# A helical minibinder against an organic solvent tolerance-like domain

Target sequence: MKKLLTSILTMTTLIGSLSASAVTGNVKNLIGGTVKVTEDFTIEANTALKAFKYGGPRGRQILNHHTDCGVILKNEFYEDQTFLAQEKSYLIESVEGTMITTGRGPLYTAKIKLQNTNYISHIECKRIMNEISAEGVQSAFGDYLEVNYPEQHFDGSL

Starting binder sequence: SLEELEQSLLDAIDAGDRLTQQVANAWARGEIDDQTSDELNAGIEFFKDETEEAIQIVRRALQ

Backbone model:
């Protein structure tokens, strides 16, 4: 029943690097960056959270924990809330990081607040055992949200 | 069967996800403060992480 999928890996493993245009680093490097909805999603009635996980649970390694993220609303609503893909971006106003020790080790949490949102309280990302990277946040959202770093200083004189 | 065990563990992850959602709802309604929400989420994430580990063990056994 297990099929012979293991022999076709040469290029399929190179997808990585991707869209990381990217300044890599700690999730706090997103302060002053932006978030844009790039694929429609709906937060169902009577819920204040839409969760996003990186590509599913493929091959989770004991030492490699994925970053999970969610969009958290300011309230539950009695109707579905649909967010449409659009060109408008929201400014990332702040990123607050915390750590709580669990029985398996530290849980890192990042709360990412957006400017000028009517319904969204914040984005919240979590990762057990490892600090949250900005790449991990983008990976958790996949094609639904595009998370961009702040404009880099151009220091060509340096 | 191992397949039934795997499904039960996946159902447990779904239950953990519902708990996370319930914590967010309670926070949004003002029923719990930030610290309480963070502590509950830590417990839920610990549970989900242990359960994901068990899923990986079962999947390896099914290969």
């Amino acid at each position: 029943m297990k099929k012979l999928l293991t022999s076709i890996l040469t290029m399929t493993t190179l997808i990585g690097s991707l869209s990381a245009s990217a300044v890599t680093g700690n999730v706090k490097n997103l302060i002053g960056g932006t978030v844009k909805v790039t694929e429609d999603f709906t937060i169902e009635a009577n819920t204040a959270l839409k969760a996003f996980k990186y590509g599913g649970p493929r091959g989770r390694q004991i030492l490699n924990h994925h970053t999970d993220c969610g969009v958290i609303l300011k309230n539950e609503f009695y109707e579905d809330q649909t967010f449409l893909a659009q060109e408008k971006s929201y400014l990332i106003e702040s990123v607050e990081g915390t750590m709580i020790t669990t029985g398996r080790g530290p849980l890192y949490t990042a709360k990412i607040k957006l400017q000028n949102t009517n319904y969204i309280s914040h984005i919240e990302c979590k990762r057990i055992m490892n600090e949250i990277s900005a790449e991990g946040v983008q990976s958790a959202f996949g094609d639904y949200l595009e998370v961009n770093y702040p404009e880099q200083h151009f220091d060509g004189s340096l | 069967s191992l397949e039934e065990l795997e499904q039960s563990l996946l159902d447990a992850i779904d239950a953990g996800d519902r708990l996370t959602q319930q914590v967010a709802n309670a926070w949004a309604r003002g029923e719990i403060d930030d610290q309480t929400s963070d502590e509950l989420n830590a417990g839920i994430e610990f549970f989900k992480d242990e359960t994901e580990e068990a899923i990986q063990i079962v999947r390896r056994a099914l290969q």

The target was an organic solvent tolerance-like N-terminal domain-containing protein from Bacteriovoracales, possibly a single domain of it. The 63-residue binder laid two helices across its strands and loops. Helix 1 met target Leu49, Ile72 and Glu76, while helix 2 crossed target Ile100, Leu107, Lys126 and Ile128.

All structures and binding outcomes here were computed, not measured. Each step applied swaps to the parent, the best design up to that point. Throughout, swapped residues belong to the binder, and the partners they touch belong to the target.

## The strand face and its charged rim

The first step combined R18D and E45F. Arg18 had no lasting contact, while Glu45 lay against target Leu107 and Lys126, close to the like charge of Asp68. Modelled in complex, the variant seemed a much stronger binder, and it became the parent. Asp18 formed a salt bridge with target Arg58, and Phe45 packed against Asp68, Leu107 and Lys126. The ring plausibly relieved repulsion and covered nonpolar surface, although the contributions of the swaps could not be separated.

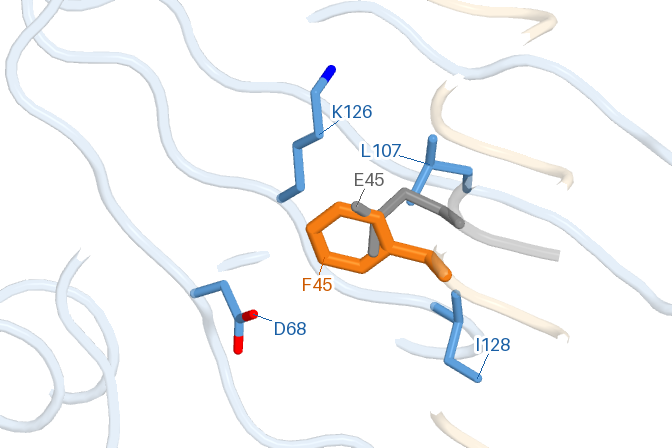
E45F, with the old side chain in gray, the new one in orange, and target Asp68, Leu107, Lys126 and Ile128 in blue. Each close-up shows one of several predicted models, with close polar atoms joined by dashes; the description keeps to bonds found in a majority of the models.

Next came K48E and E50D, on helix 2. Lys48 had paired with target Asp68 while lying near Lys53, and Glu50 had paired with Arg104. The variant showed far poorer predicted binding and was dropped. Glu48 now attracted target Lys53 but faced Asp68, whereas Asp50 kept its salt bridge. The charge reversal therefore seemed the likelier cause.

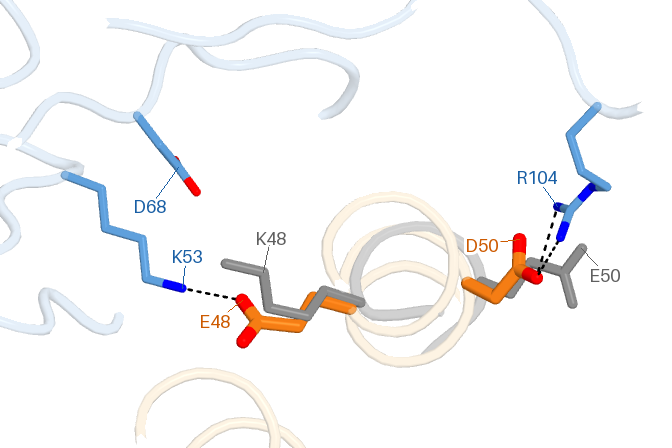
K48E and E50D beside target Lys53, Asp68 and Arg104.

D14E and D17E each lengthened an acid on helix 1. Asp14 had made a backbone hydrogen bond to target Arg58 and a salt bridge to Arg60; Asp17 had paired with Lys53 and rested on Arg58, near Asp68. Computed binding deteriorated, and the parent stood. Glu14 held no partner, Glu17 retained only its unfavorable approach to Asp68, and binder Asp18 lost Arg58. Reach apparently mattered here as well as charge.

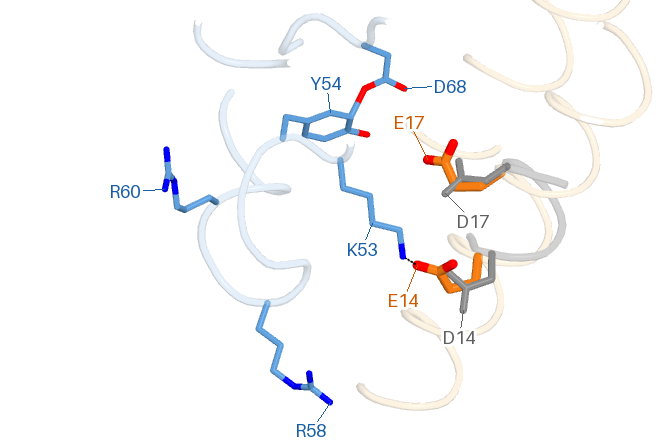
D14E and D17E among target Lys53, Tyr54, Arg58, Arg60 and Asp68.

## The loops flanking the strands

The following step paired A28R with R59T. Ala28, on helix 1, had sat against target Asn75, and Arg59, on helix 2, had grazed Ile62. The model's call was that binding went down, so neither swap was kept. Arg28 reached target Ala48, Lys74 and the backbone of Leu73, while Thr59 was left free. Binder Trp27, however, lost Ile72 and His122, suggesting that the long arginine gained its contacts at its neighbor's expense.

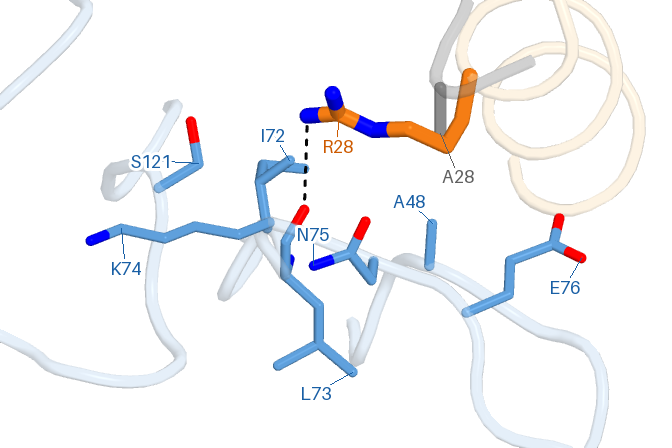
A28R near target Ala48, Ile72, Leu73, Lys74 and Asn75.

L10Q and E52K altered one residue on each helix. Leu10 had leaned on target Arg60, and Glu52 on Ile62. Following these swaps, the complex was predicted to be far less stable, and the parent was retained. The variant could not be placed reliably, so its contacts were unknown. A lysine facing an arginine-bearing loop, or the loss of leucine's nonpolar surface, might have been responsible.

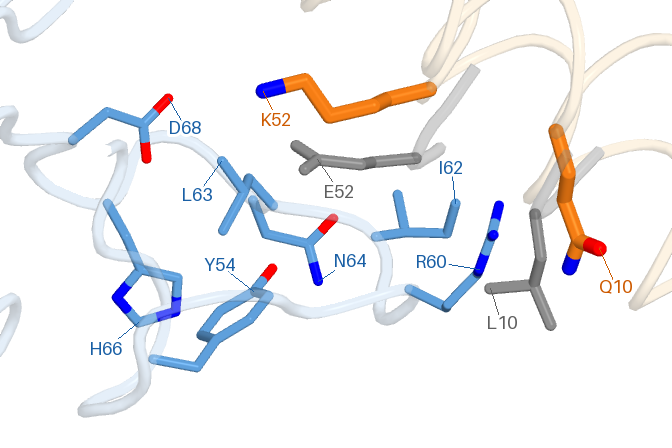
E52K and L10Q with target Arg60, Ile62, Asn64 and His66.

A24F and D49E both enlarged interface side chains. Ala24, on helix 1, had touched target Leu49; Asp49, on helix 2, had hydrogen-bonded to Asn64 and rested on Ile128. According to the model, the pair likely diminished binding greatly, and it was discarded. Phe24 spread over target Leu49, Ile72 and Glu124. Glu49 kept Ile128 but exchanged Asn64 for a salt bridge to Arg60, approaching Asp68, while binder Asp17 and Asp18 lost Arg58. Either larger residue could have shifted the helices.

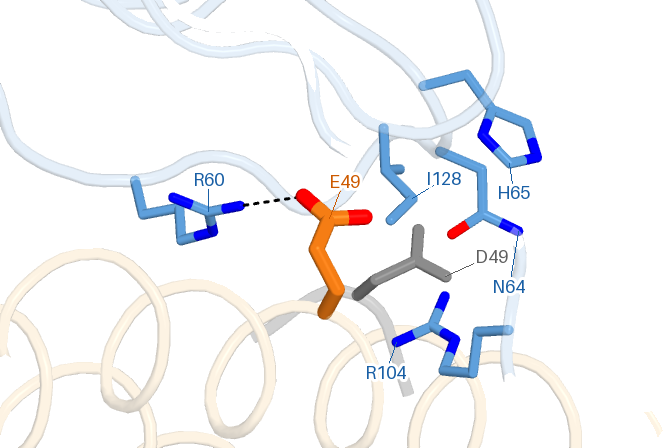
D49E beside target Arg60, Asn64, His65, Arg104 and Ile128.

D14N and R59Q replaced charges with amides. Asp14 had engaged target Arg58 and Arg60, whereas Arg59 had only brushed Ile62. The modelled variant appeared to be a weaker binder and was set aside. Asn14 scarcely reached Arg58, and Gln59 had no stable partner. Losing the Arg60 salt bridge was a plausible cause, though binder Asp49 and Ile55 also lost contacts along the same loop.

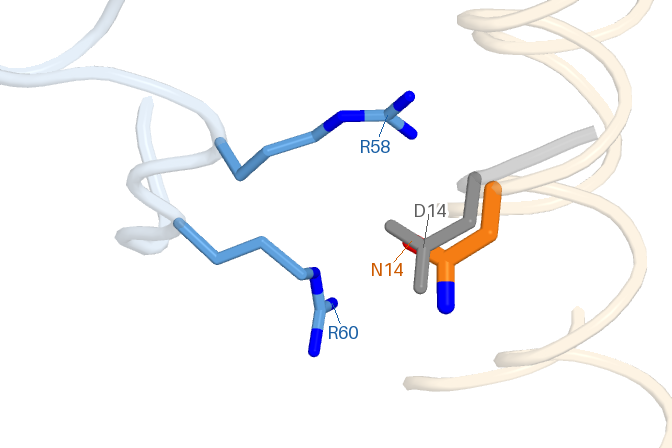
D14N next to target Arg58 and Arg60.

D14N was then combined with D38I. Asp14 had held the same arginines, while Asp38, on helix 2, had lain against target Ile100 and paired with Lys126. This variant showed much poorer computed binding and was not carried forward. No dependable pose emerged to explain why, but each swap removed an acid that had been paired with a basic target residue.

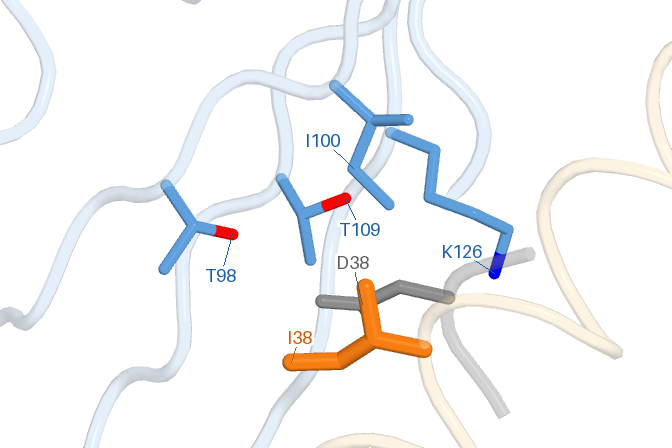
D38I with target Thr98, Ile100, Thr109 and Lys126.

## The binder's free surface and the target's Asn64 loop

L19D and G43P changed residues on helices 1 and 2 respectively, neither of which had been in regular contact with the target. Predicted binding improved, and the variant became the parent. The new residues also stayed clear of the target, but binder Asp49 gained a hydrogen bond to the backbone of His65, and binder Glu52 one to His66. Proline can bend a helix and may have brought helix 2 toward this loop, although no direct contact explained the gain and neither swap was tested alone.

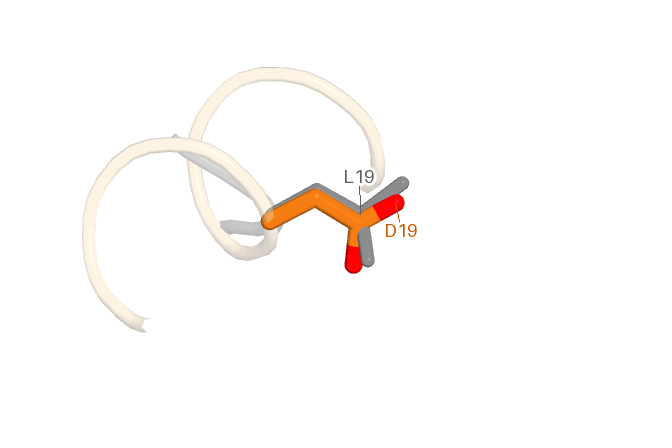
L19D, with no target residue near enough to be drawn.

D17N and D49E followed. Asp17 had contacted target Lys53 and Arg58, and Asp49 had bonded to Asn64 and His65 while resting on Ile128. The computed verdict was that binding fell, leaving the parent in place. Asn17 merely skimmed Arg58, Glu49 kept only Ile128, and binder Glu52 lost its hydrogen bond to His66. Both variants carrying Glu49 had given up Asn64, suggesting that the loop suited the shorter acid, though the lost Lys53 bridge may also have counted.

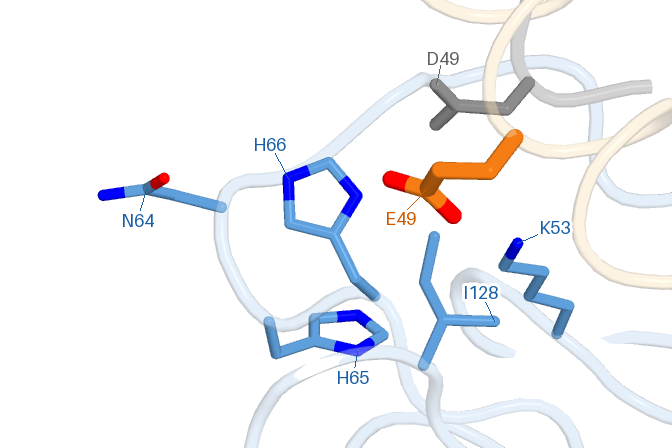
D49E with target Lys53, Asn64, His65, His66 and Ile128.

E50D and V58A shortened side chains on helix 2. Glu50 had paired with target Arg104, and Val58 had no persistent partner. After these swaps the modelled complex was more stable, and both entered the parent. Asp50 kept the salt bridge and Ala58 stayed off the target, so the contacts did not explain the improvement. It did, however, strengthen the suspicion that K48E had caused the earlier loss.

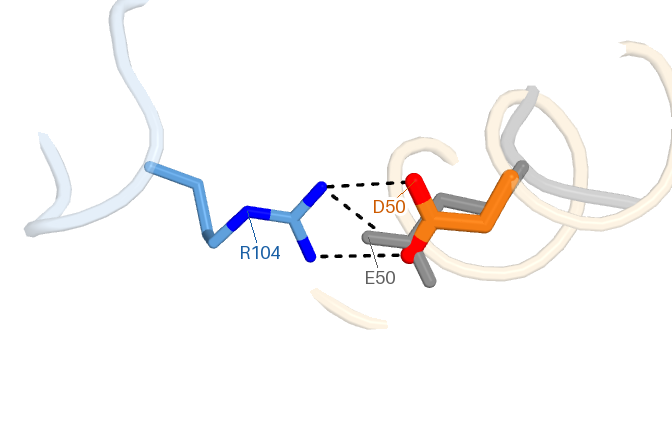
E50D opposite target Arg104.

## Helix 2 across the strands and adjoining loops

F45S and Q56F removed an aromatic ring at one position and added one at another. Phe45 had covered target Asp68, Leu107 and Lys126, and Gln56 had hydrogen-bonded to Asn64. By the model's account, the swaps likely reduced binding, and they were dropped. Ser45 made only glancing contact with Leu107, Lys126 and Ile128, as did Phe56 with Ile62, and binder Asp38 lost its bridge to Lys126. Serine was probably too small to cover the strands, while phenylalanine could not replace glutamine's hydrogen bond.

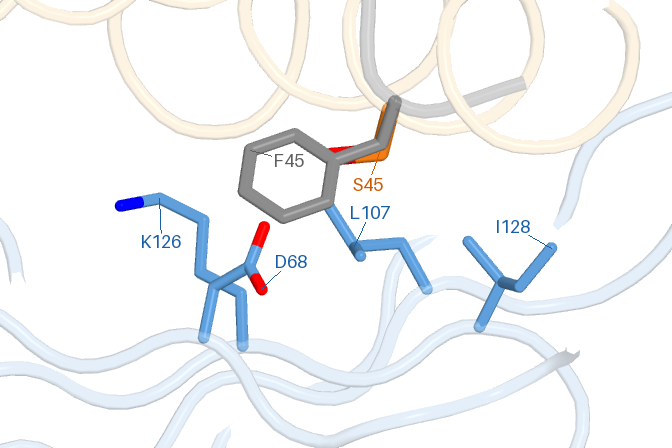
F45S over target Asp68, Leu107, Lys126 and Ile128.

Another step made E39D and F46H. Glu39 had just reached target Ile100, while Phe46 had nestled among Arg104, Gly105, Ile128 and Met129. In the modelled complex this variant seemed a weaker binder, and the parent remained. Asp39 behaved much like Glu39. His46 added a hydrogen bond to the backbone of Gly105 but lost Met129, hinting that nonpolar coverage was worth more there than a polar bond.

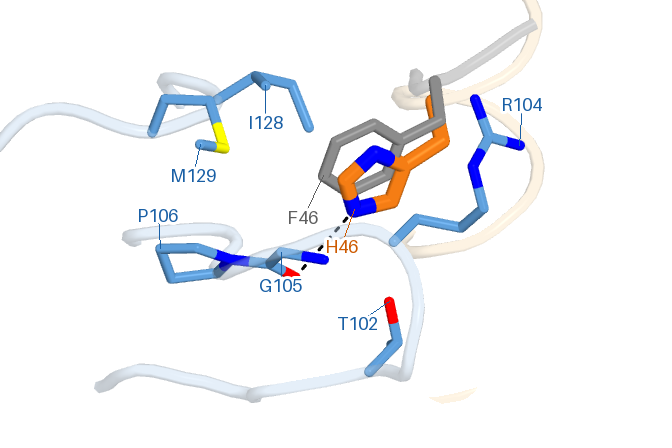
F46H among target Arg104, Gly105, Ile128 and Met129.

D34N and D49G each removed a carboxylate. Asp34 had paired with target Lys111, and Asp49 had engaged Asn64, His65 and Ile128. The variant showed far poorer predicted binding and was rejected. Its position on the target was too uncertain for contacts to be assigned. Glycine offers no side chain to the loop and tends to loosen helices, but losing the charge opposite Lys111 could also have contributed.

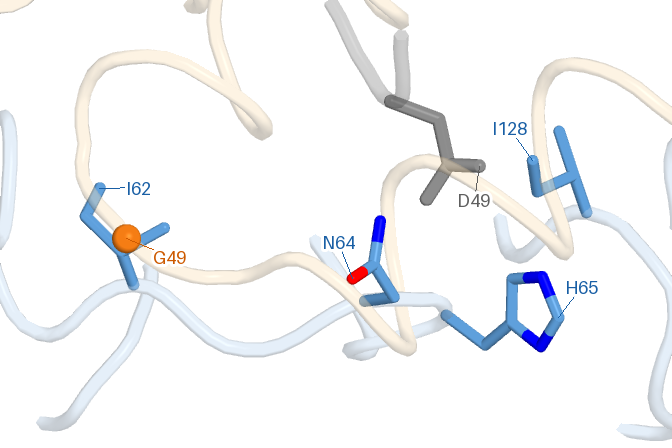
D49G, laid onto the parent's pose, with target Ile62, Asn64, His65 and Ile128.

F46Q was paired with E52Y. Phe46 had occupied the patch between target Arg104 and Met129, and Glu52 had touched Ile62 and hydrogen-bonded to His66. Modelled binding deteriorated sharply, and the parent was kept. Gln46 retained only Arg104 and Ile128. Tyr52 still lay against His66 but bonded to the backbone of Leu63 instead, and the contacts of helix 1 rearranged. A polar residue at position 46 again covered less of the patch, though the bulky tyrosine may also have displaced the binder.

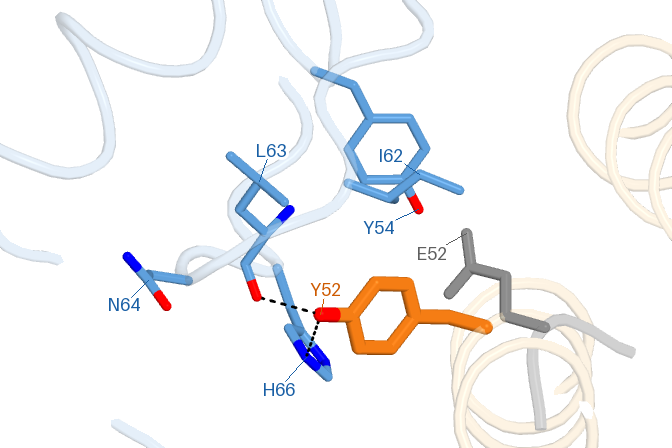
E52Y beside target Tyr54, Ile62, Leu63, Asn64 and His66.

L10I and D38L involved both helices. Leu10 had packed against target Arg60 and bonded to it through its own backbone, and Asp38 had contacted Ile100 and Lys126. With these swaps the complex was expected to be much less stable, and neither was adopted. The model found no trustworthy arrangement. Both nonpolar replacements of Asp38 had ended this way, consistent with a need for its salt bridge, but so had both replacements of Leu10, leaving the cause unresolved.

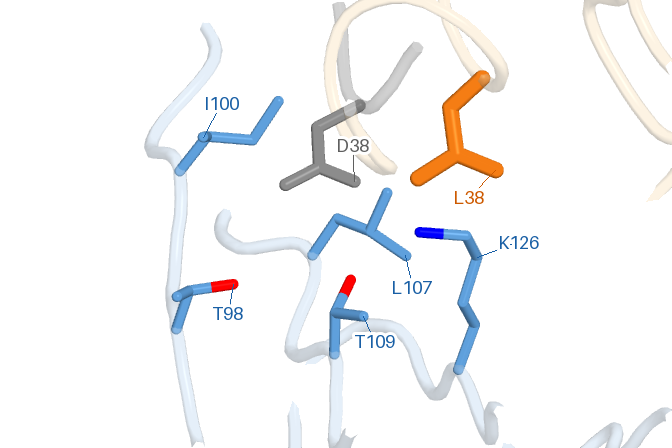
D38L, laid onto the parent's pose, with target Ile100, Leu107, Thr109 and Lys126.

## The interface as a whole

The best design carried R18D, L19D, G43P, E45F, E50D and V58A. It was predicted to bind far better than the starting binder, with a confidently modelled interface.

Final binder sequence: SLEELEQSLLDAIDAGDDDTQQVANAWARGEIDDQTSDELNAPIFFFKDDTEEAIQIARRALQ

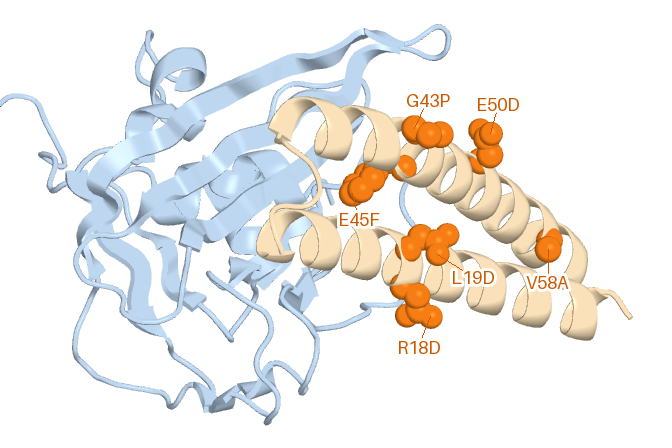
The final complex, with the target in pale blue, the binder in pale orange and the side chains that differ from the start as orange spheres.

The predictions favored aromatic packing bordered by acids. Binder Phe45 and Phe46 covered the surface around target Leu107 and Ile128, while binder Ala24 and Trp27 met target Leu49 and Ile72. Around them, binder aspartates at 14, 17 and 18 paired with target Arg60, Lys53 and Arg58, and those at 34, 38 and 50 with Lys111, Lys126 and Arg104. Binder Lys48 complemented target Asp68. Binder Asp49, Glu52 and Gln56 hydrogen-bonded to the target loop from Asn64 to His66, and binder Leu10 rested on target Arg60.

Because swaps came in pairs, the preferences of single positions remained inferences. On that footing, the predictions favored keeping leucine at binder position 10, small residues at 24 and 28, phenylalanines at 45 and 46, and glutamate at 52. They disfavored lengthening the aspartates at 14, 17 and 49, neutralizing the interface acids, and placing an acid at 45 or 48, beside target Asp68.